# A nanobody against a PepSY domain-containing protein

A histidine stood at the head of an exposed strand, followed by a run of hydrophobic residues and glutamates. That strand, with neighbouring helices and loops, formed the binding site on the target, a PepSY domain-containing protein from a Gammaproteobacteria bacterium. All structures and effects on binding described here were computational predictions, not measurements.

Target sequence: MVSPTWLLLPKLALAESDHDLARELKQAGDIMSLEKILEKAQQLHPGHVLEVELERKELRYIYEIETVDTRGNVWEMQFDAKTAELLNSNQEK

Starting nanobody: QVQLVESGGGLVQAGGSLRLSCAASGRIVQVLGRGWFRQAPGKEREFVAVVITSDGSTDYAHSVKGRFTISRDNAKNTVYLQMNSLKPEDTAVYYCAVVFRFRGRLSALYWGQGTQVTVSS

The predicted pose of the binder on its target:
């Protein structure tokens, strides 16, 4: 039996608000919109966006985008949040 | 640009049913899922239901399990929320959303404008 990939993730039925994302975007300031970053990610590895993270490394913000393609492969991409430059792309198991 | 438009809200007596629709127009980034959230007066917006894009599986808030059903019609780019056995505490503005995970929780890339559901005693 093949289990769907998302069944291996923590349950997502938590109460949700967009305060965390909005707060972190406000703190990050003048960065590319998440929508534009996701468009680039889709061009590189077409699939469904599973997870987004916004990290701060020294003076830079990094979008981390996790996707799953139709074959079930999980990709993790890192983009410079100001320029949208792809910094890293790895397939996960 | 993506727009999400909810419809089907209204006034209903307790014990009644409503079906909400959320039509999406424009180019949609493929994400984890489509969801429904709600906000009652003076409260924070809370999760109601989600359908996962890749396999159609669903999940619900405990307060609505067994009463609400989320479904989708991919050809129409529309998701639905069937609400049965409605209670006055279900009164809220209902929003649909295109969602992904952020910091382990559901977050929305796009929100609809909301549709009012009022459940009277």
């Amino acid at each position: 039996m093949v289990s769907p990939t998302w069944l291996l993730l923590p349950k997502l039925a938590l109460a949700e608000s967009d305060h965390d994302l909005a707060r972190e975007l406000k703190q990050a300031g003048d960065i590319m919109s998440l929508e534009k970053i996701l468009e680039k990610a889709q061009q590189l590895h077409p699939g469904h966006v599973l997870e987004v993270e916004l990290e701060r490394k020294e003076l830079r913000y990094i979008y981390e985008i996790e996707t799953v393609d139709t074959r079930g492969n999980v990709w993790e991409m890192q983009f410079d949040a100001k320029t949208a430059e792809l910094l890293n792309s790895n397939q996960e198991k | 640009q993506v727009q999400l438009v909810e419809s089907g809200g209204g006034l209903v007596q307790a014990g009644g049913s409503l079906r909400l629709s959320c039509a999406a127009s424009g180019r949609i980034v493929q994400v984890l899922g489509r969801g429904w959230f709600r906000q009652a007066p003076g409260k924070e917006r809370e999760f109601v239901a989600v359908v996962i894009t890749s396999d159609g599986s669903t999940d619900y808030a405990h307060s609505v399990k067994g009463r609400f059903t989320i479904s989708r019609d991919n050809a129409k780019n529309t998701v639905y929320l069937q609400m049965n056995s409605l209670k006055p505490e279900d009164t809220a503005v209902y929003y649909c959303a295109v969602v992904f995970r952020f910091r382990g929780r559901l977050s929305a890339l796009y929100w609809g404008q909301g549709t009012q559901v009022t459940v009277s005693s």

Residues are numbered sequentially along each chain, without an antibody numbering scheme. Every replacement was in the nanobody, and each variant was compared with the working design, the best so far.

## 1. Arg103→Tyr

With Arg103→Tyr in CDR3, the nanobody was predicted to bind much more weakly. The arginine had formed salt bridges with the target's Glu24 and Glu53, and the variant could not be docked reliably. Losing that charge pairing was probably costly in these surroundings.

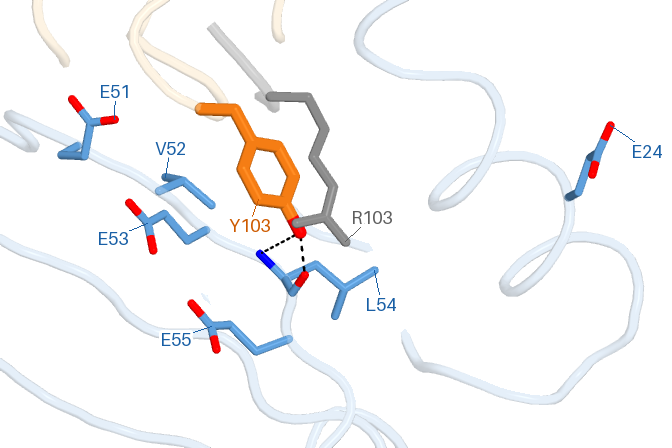
Arg103→Tyr near target Glu24, Glu53 and Leu54, with the old side chain gray, the new one orange and the target's residues blue. Throughout, dashed lines are the polar contacts of just the one model drawn; the text counts only contacts that most of the models share.

## 2. Phe100→Trp

Phe100→Trp, also in CDR3, sharply reduced predicted binding. The phenylalanine had rested against target Leu21, Leu34 and Val52. No dependable arrangement emerged with tryptophan, whose larger ring may not have fitted this hydrophobic patch.

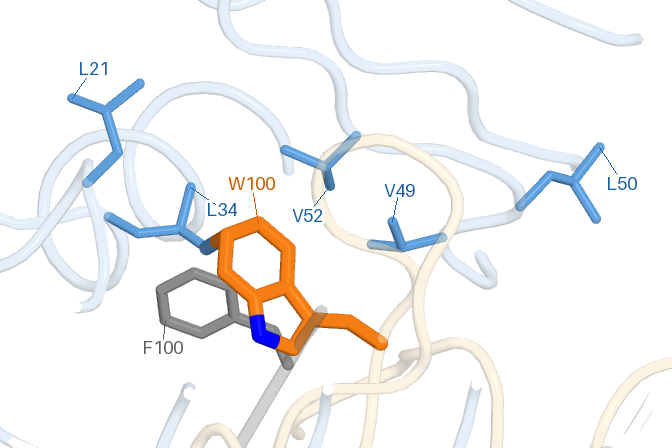
Phe100→Trp beside target Leu21, Leu34 and Val52.

## 3. Val31→Tyr, Arg101→Trp and Ser107→Thr

Predicted affinity decreased when Val31→Tyr in CDR1 was combined with Arg101→Trp and Ser107→Thr in CDR3. Val31 had touched target Val49, while Arg101 had lain against target Glu51 and paired its backbone with the strand. Ser107 had only grazed the target. The new complex was too uncertain to implicate any one replacement.

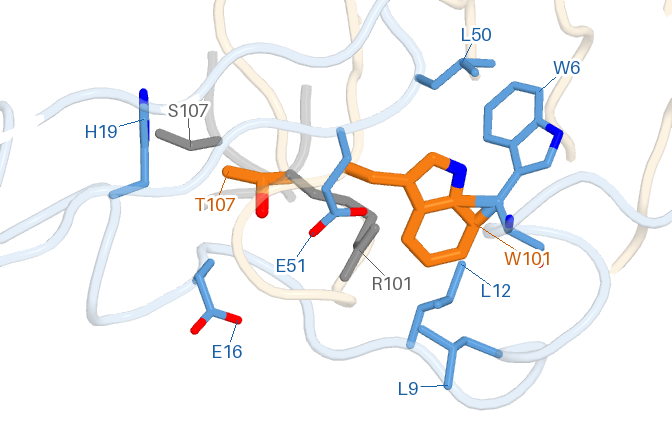
Arg101→Trp and Ser107→Thr, with target residues including His19, Leu50 and Glu51.

## 4. Arg105→Tyr

The CDR3 replacement Arg105→Tyr lowered predicted affinity. Arginine had made a salt bridge with target Asp20, which a neutral ring cannot reproduce. That loss was a plausible cause, although the variant's placement remained unresolved.

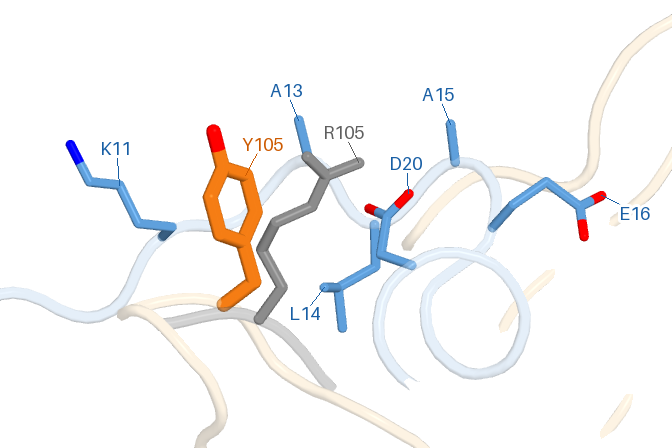
Arg105→Tyr near target Glu16 and Asp20.

## 5. Tyr110→Asp

Tyr110→Asp, at the end of CDR3, was predicted to weaken binding greatly. Tyrosine had lain against target Glu35 and hydrogen-bonded to it. The variant gave no trustworthy structure, but aspartate would remove the ring and bring a negative charge toward a glutamate.

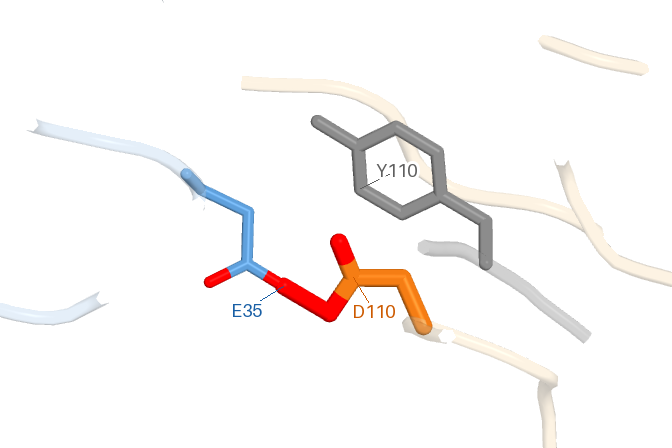
Tyr110→Asp opposite target Glu35.

## 6. Val31→Ile

With Val31→Ile in CDR1, the nanobody was predicted to bind more tightly. Valine had touched only target Val49; isoleucine also reached Gln42 and Gly47 and formed a backbone hydrogen bond with Val49. The nanobody shifted, bringing its Ile28 and Leu32 onto target Leu38 while its Val29 left that residue and its Gln30 lost contacts with target His48. The extra methylene apparently seated the loop better, and this variant became the working design.

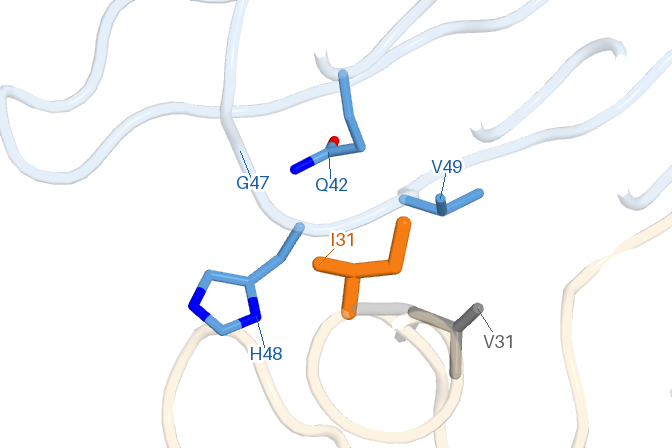
Val31→Ile among target Gln42, Gly47, His48 and Val49.

## 7. Leu32→Tyr, Phe102→Tyr and Arg103→Tyr

Combining Leu32→Tyr in CDR1 with Phe102→Tyr and Arg103→Tyr in CDR3 greatly reduced predicted binding. Tyr102 gained a hydrogen bond to target Glu24, while Tyr103 gave up arginine's salt bridge there and lay against Glu53. Tyr32 abandoned leucine's packing against target Leu38 and Val49 for Leu50, and the nanobody's Ile28 and Ile31 also lost contacts. Disturbance of CDR1 may have outweighed any gain in CDR3.

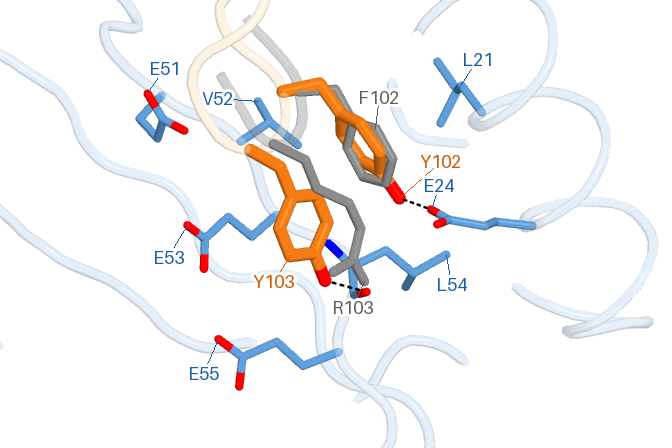
Phe102→Tyr and Arg103→Tyr near target Glu24, Glu53 and Leu54.

## 8. Leu32→Tyr, Ile52→Phe and Phe102→Tyr

Predicted affinity fell steeply with Leu32→Tyr, Phe102→Tyr and the CDR2 replacement Ile52→Phe. Ile52 had made no lasting target contact, whereas Leu32 and Phe102 had both covered hydrophobic target residues. No reliable complex was obtained, though Tyr32, shared with the preceding variant, was a reasonable suspect.

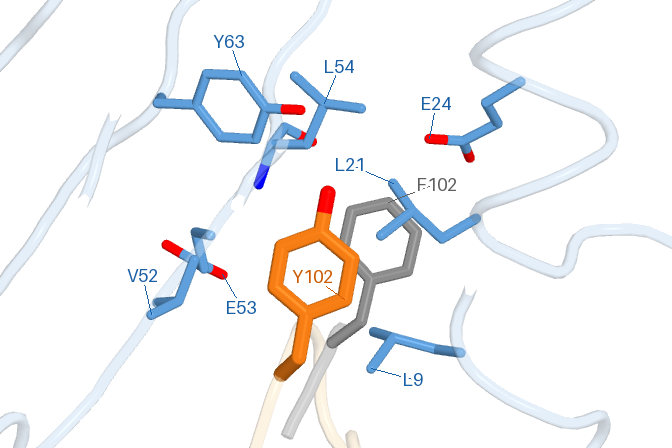
Phe102→Tyr near target Leu21, Glu24 and Val52.

## 9. Ile31→Tyr

The variant carrying Ile31→Tyr was predicted to bind more weakly. Tyrosine still met target Gln42 and Gly47 and kept the backbone bond to Val49, but no longer packed against that valine. The nanobody moved, its Leu32 leaving target Leu38 and its Thr53 losing a hydrogen bond to target His48. A branched aliphatic side chain seemed to fit better than a ring.

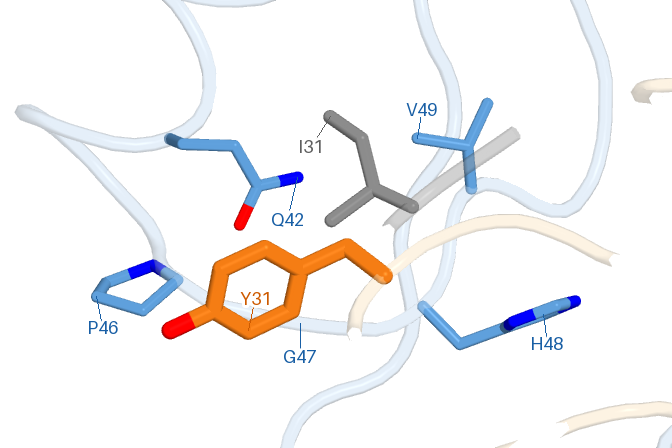
Ile31→Tyr beside target Gln42, Gly47 and Val49.

## 10. Ile31→Arg, Gly104→Ala and Ala108→Val

Ile31→Arg, together with Gly104→Ala and Ala108→Val in CDR3, reduced predicted binding. Arginine hydrogen-bonded to target Gln42 but, like tyrosine, lost the packing against Val49. Ala104 preserved glycine's backbone bond to target Glu51, and position 108 stayed peripheral. The nanobody's Leu32 and Phe100 slipped off target Leu38 and Leu21, respectively. Lost hydrophobic contact may have mattered, but no replacement was isolated.

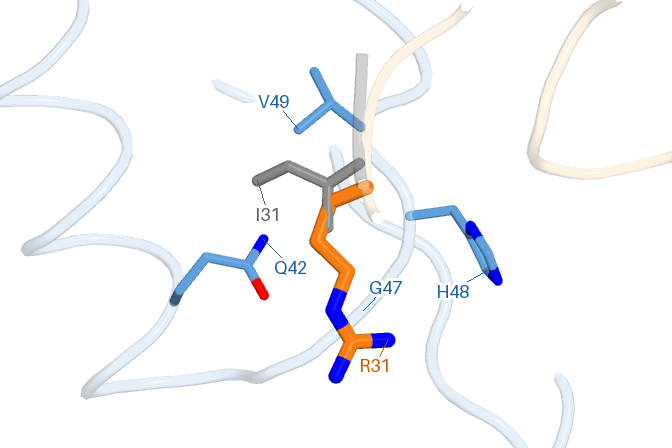
Ile31→Arg beside target Gln42, Gly47 and Val49.

## 11. Ile52→Phe, Phe102→Tyr and Arg103→Tyr

Predicted affinity increased with Ile52→Phe, Phe102→Tyr and Arg103→Tyr, and all were carried into the working design. Tyr102 left target Asp20, kept phenylalanine's contacts with Leu21, Val52 and Glu53, reached Leu54 and hydrogen-bonded to Glu24. Tyr103 lay against target Glu53 and added a backbone bond to Val52. Phe52 made no steady target contact.

Arg103→Tyr alone had greatly weakened predicted binding in the starting design, so its effect depended on context. Tyr102 may have compensated by taking over Glu24 from the arginine, although the individual contributions were not separated.

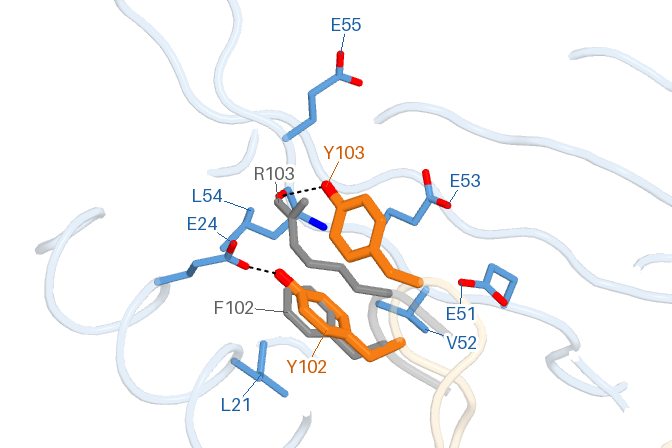
Phe102→Tyr and Arg103→Tyr along target Val52, Glu53 and Leu54, with Glu24 nearby.

## 12. Ser54→Phe

Ser54→Phe in CDR2 left predicted binding essentially unchanged. Serine had only brushed target His48, Leu50 and Val68, whereas phenylalanine settled against His48 and Val68 as the nanobody shifted. The contacts did not explain why this brought no gain, and serine was retained.

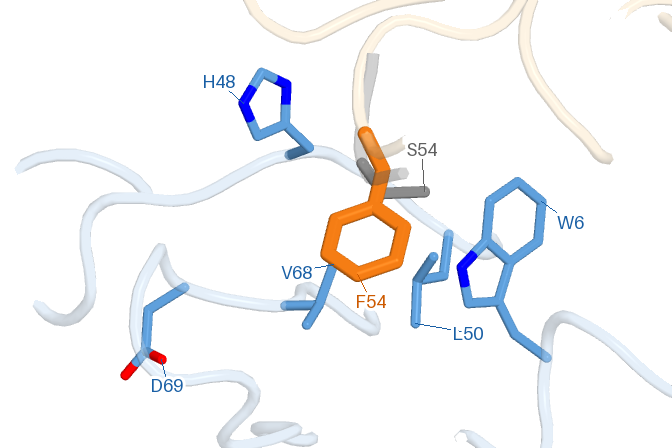
Ser54→Phe near target His48, Leu50 and Val68.

## 13. Ile28→Gly, Leu32→Tyr and Ser54→Phe

Far weaker binding was predicted for Ile28→Gly and Leu32→Tyr in CDR1 combined with Ser54→Phe. Glycine lost isoleucine's contact with target Glu35, and the nanobody's Tyr102 lost its hydrogen bond to target Glu24. Tyr32 did keep leucine's contacts with target Leu38 and Val49. Since Phe54 alone had been neutral, the CDR1 replacements were the likelier cause.

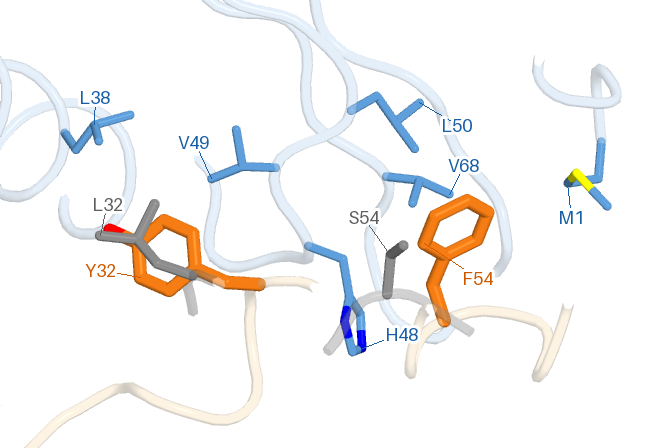
Ser54→Phe and Leu32→Tyr, with target Leu38, His48, Val49 and Val68.

## 14. Leu32→Tyr

On its own, Leu32→Tyr caused a large decrease in predicted affinity. Leucine had nestled against target Leu38 and Val49, and the variant found no convincing position. Every variant containing Tyr32 had fared similarly, suggesting that this spot accommodated a bulky, polar-tipped ring poorly even when contact was possible.

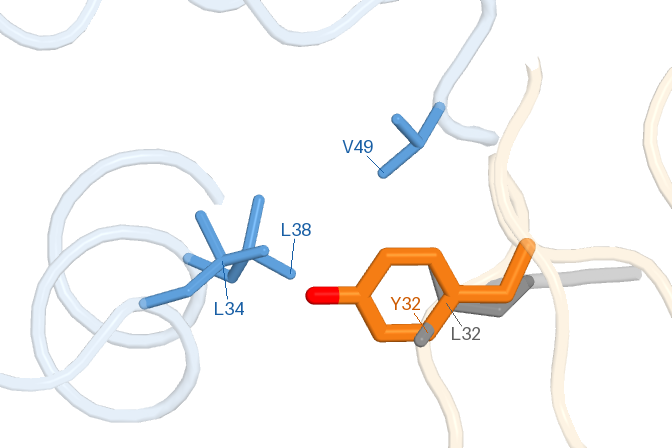
Leu32→Tyr near target Leu34, Leu38 and Val49, with the variant overlaid on the earlier design's pose.

## 15. Phe100→Leu

With Phe100→Leu, predicted binding was much reduced. The nanobody adopted a different orientation, and leucine merely skimmed target Val52, Leu54 and Tyr63 in place of phenylalanine's seat on Leu21, Leu34 and Val52. Taken with the tryptophan result, this implied that hydrophobicity was not enough without the matching size and shape.

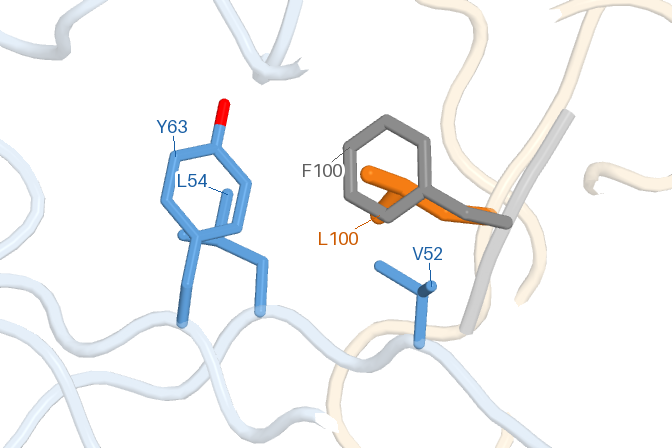
Phe100→Leu near target Val52, Leu54 and Tyr63, with the old nanobody overlaid on the new pose.

## 16. Ser107→Thr

The nanobody was predicted to bind more tightly with Ser107→Thr. Serine had scarcely reached target Leu21, but threonine packed against it as the complex adjusted, presumably through its added methyl group. Its companions had probably masked this benefit in variant 3. Thr107 joined the working design.

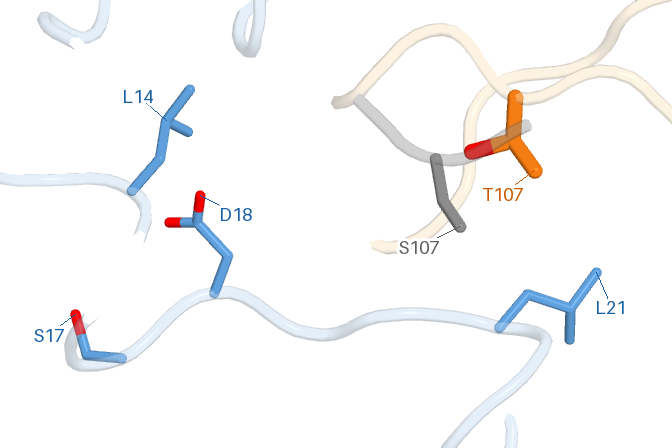
Ser107→Thr beside target Asp18 and Leu21.

## 17. Ile31→Val, Tyr102→Phe and Tyr103→Arg

Restoring starting residues through Ile31→Val, Tyr102→Phe and Tyr103→Arg sharply decreased predicted affinity. Arg103 regained salt bridges with target Glu24 and Glu53, but Phe102 could not hydrogen-bond to Glu24. Val31 made only glancing contact, and the nanobody's Ile28 and Leu32 left target Leu38. Charge pairing apparently did not offset these combined losses.

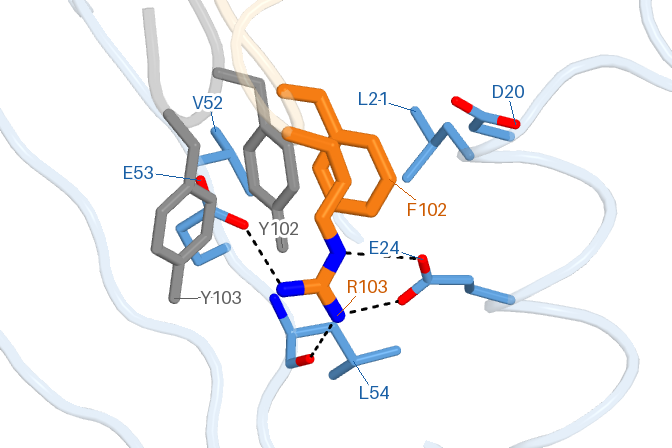
Tyr102→Phe and Tyr103→Arg near target Glu24, Glu53 and Leu54, with the old nanobody overlaid on the new pose.

## 18. Tyr103→Val

Tyr103→Val was predicted to bind far more weakly. Tyrosine had spread over target His19, Glu53 and Leu54 while hydrogen-bonding along the strand. The variant could not be placed with confidence; valine was probably too short to cover that surface.

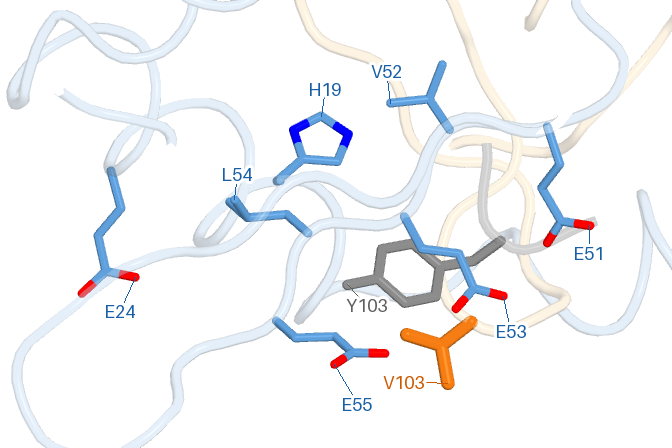
Tyr103→Val near target His19, Glu53 and Leu54.

## What the target asked of a binder

Variant 16 was the best overall, carrying Val31→Ile, Ile52→Phe, Phe102→Tyr, Arg103→Tyr and Ser107→Thr. Its interface was modelled with confidence, and it was predicted to bind much more tightly than the starting nanobody.

Final nanobody: QVQLVESGGGLVQAGGSLRLSCAASGRIVQILGRGWFRQAPGKEREFVAVVFTSDGSTDYAHSVKGRFTISRDNAKNTVYLQMNSLKPEDTAVYYCAVVFRYYGRLTALYWGQGTQVTVSS

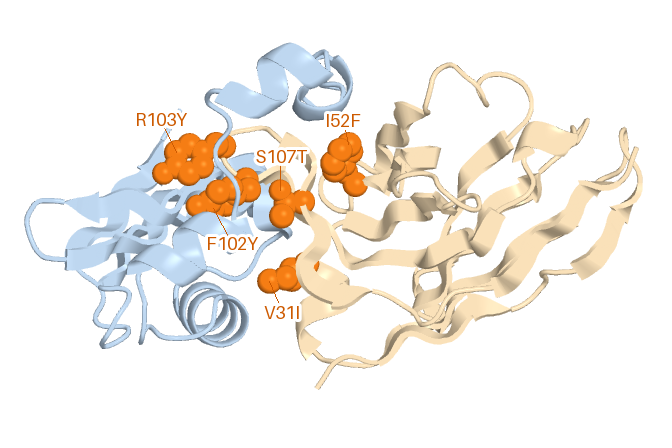
The final complex, with the target pale blue, the nanobody pale orange and side chains that differ from the start as orange spheres.

The predictions favored a binder that paired its backbone with the target strand, through positions 31 and 101 to 104, and fitted side chains closely around it. CDR1 did best with aliphatic residues: Ile31 against target Gln42, Gly47 and Val49, and Leu32 against Leu38 and Val49. In CDR3, they favored Phe100 on target Leu21, Leu34 and Val52, with Thr107 also on Leu21. Nearby glutamates were well served by tyrosines, with Tyr102 bonding to target Glu24, Tyr103 lying over Glu53 and Tyr110 bonding to Glu35.

The predictions disfavored tyrosine at binder positions 31, 32 and 105, tryptophan or leucine at 100, valine at 103 and aspartate at 110. Acidic as the site was, they preferred the adjacent tyrosines at 102 and 103, introduced alongside Phe52, to the original phenylalanine and arginine, but did not support removing that arginine on its own.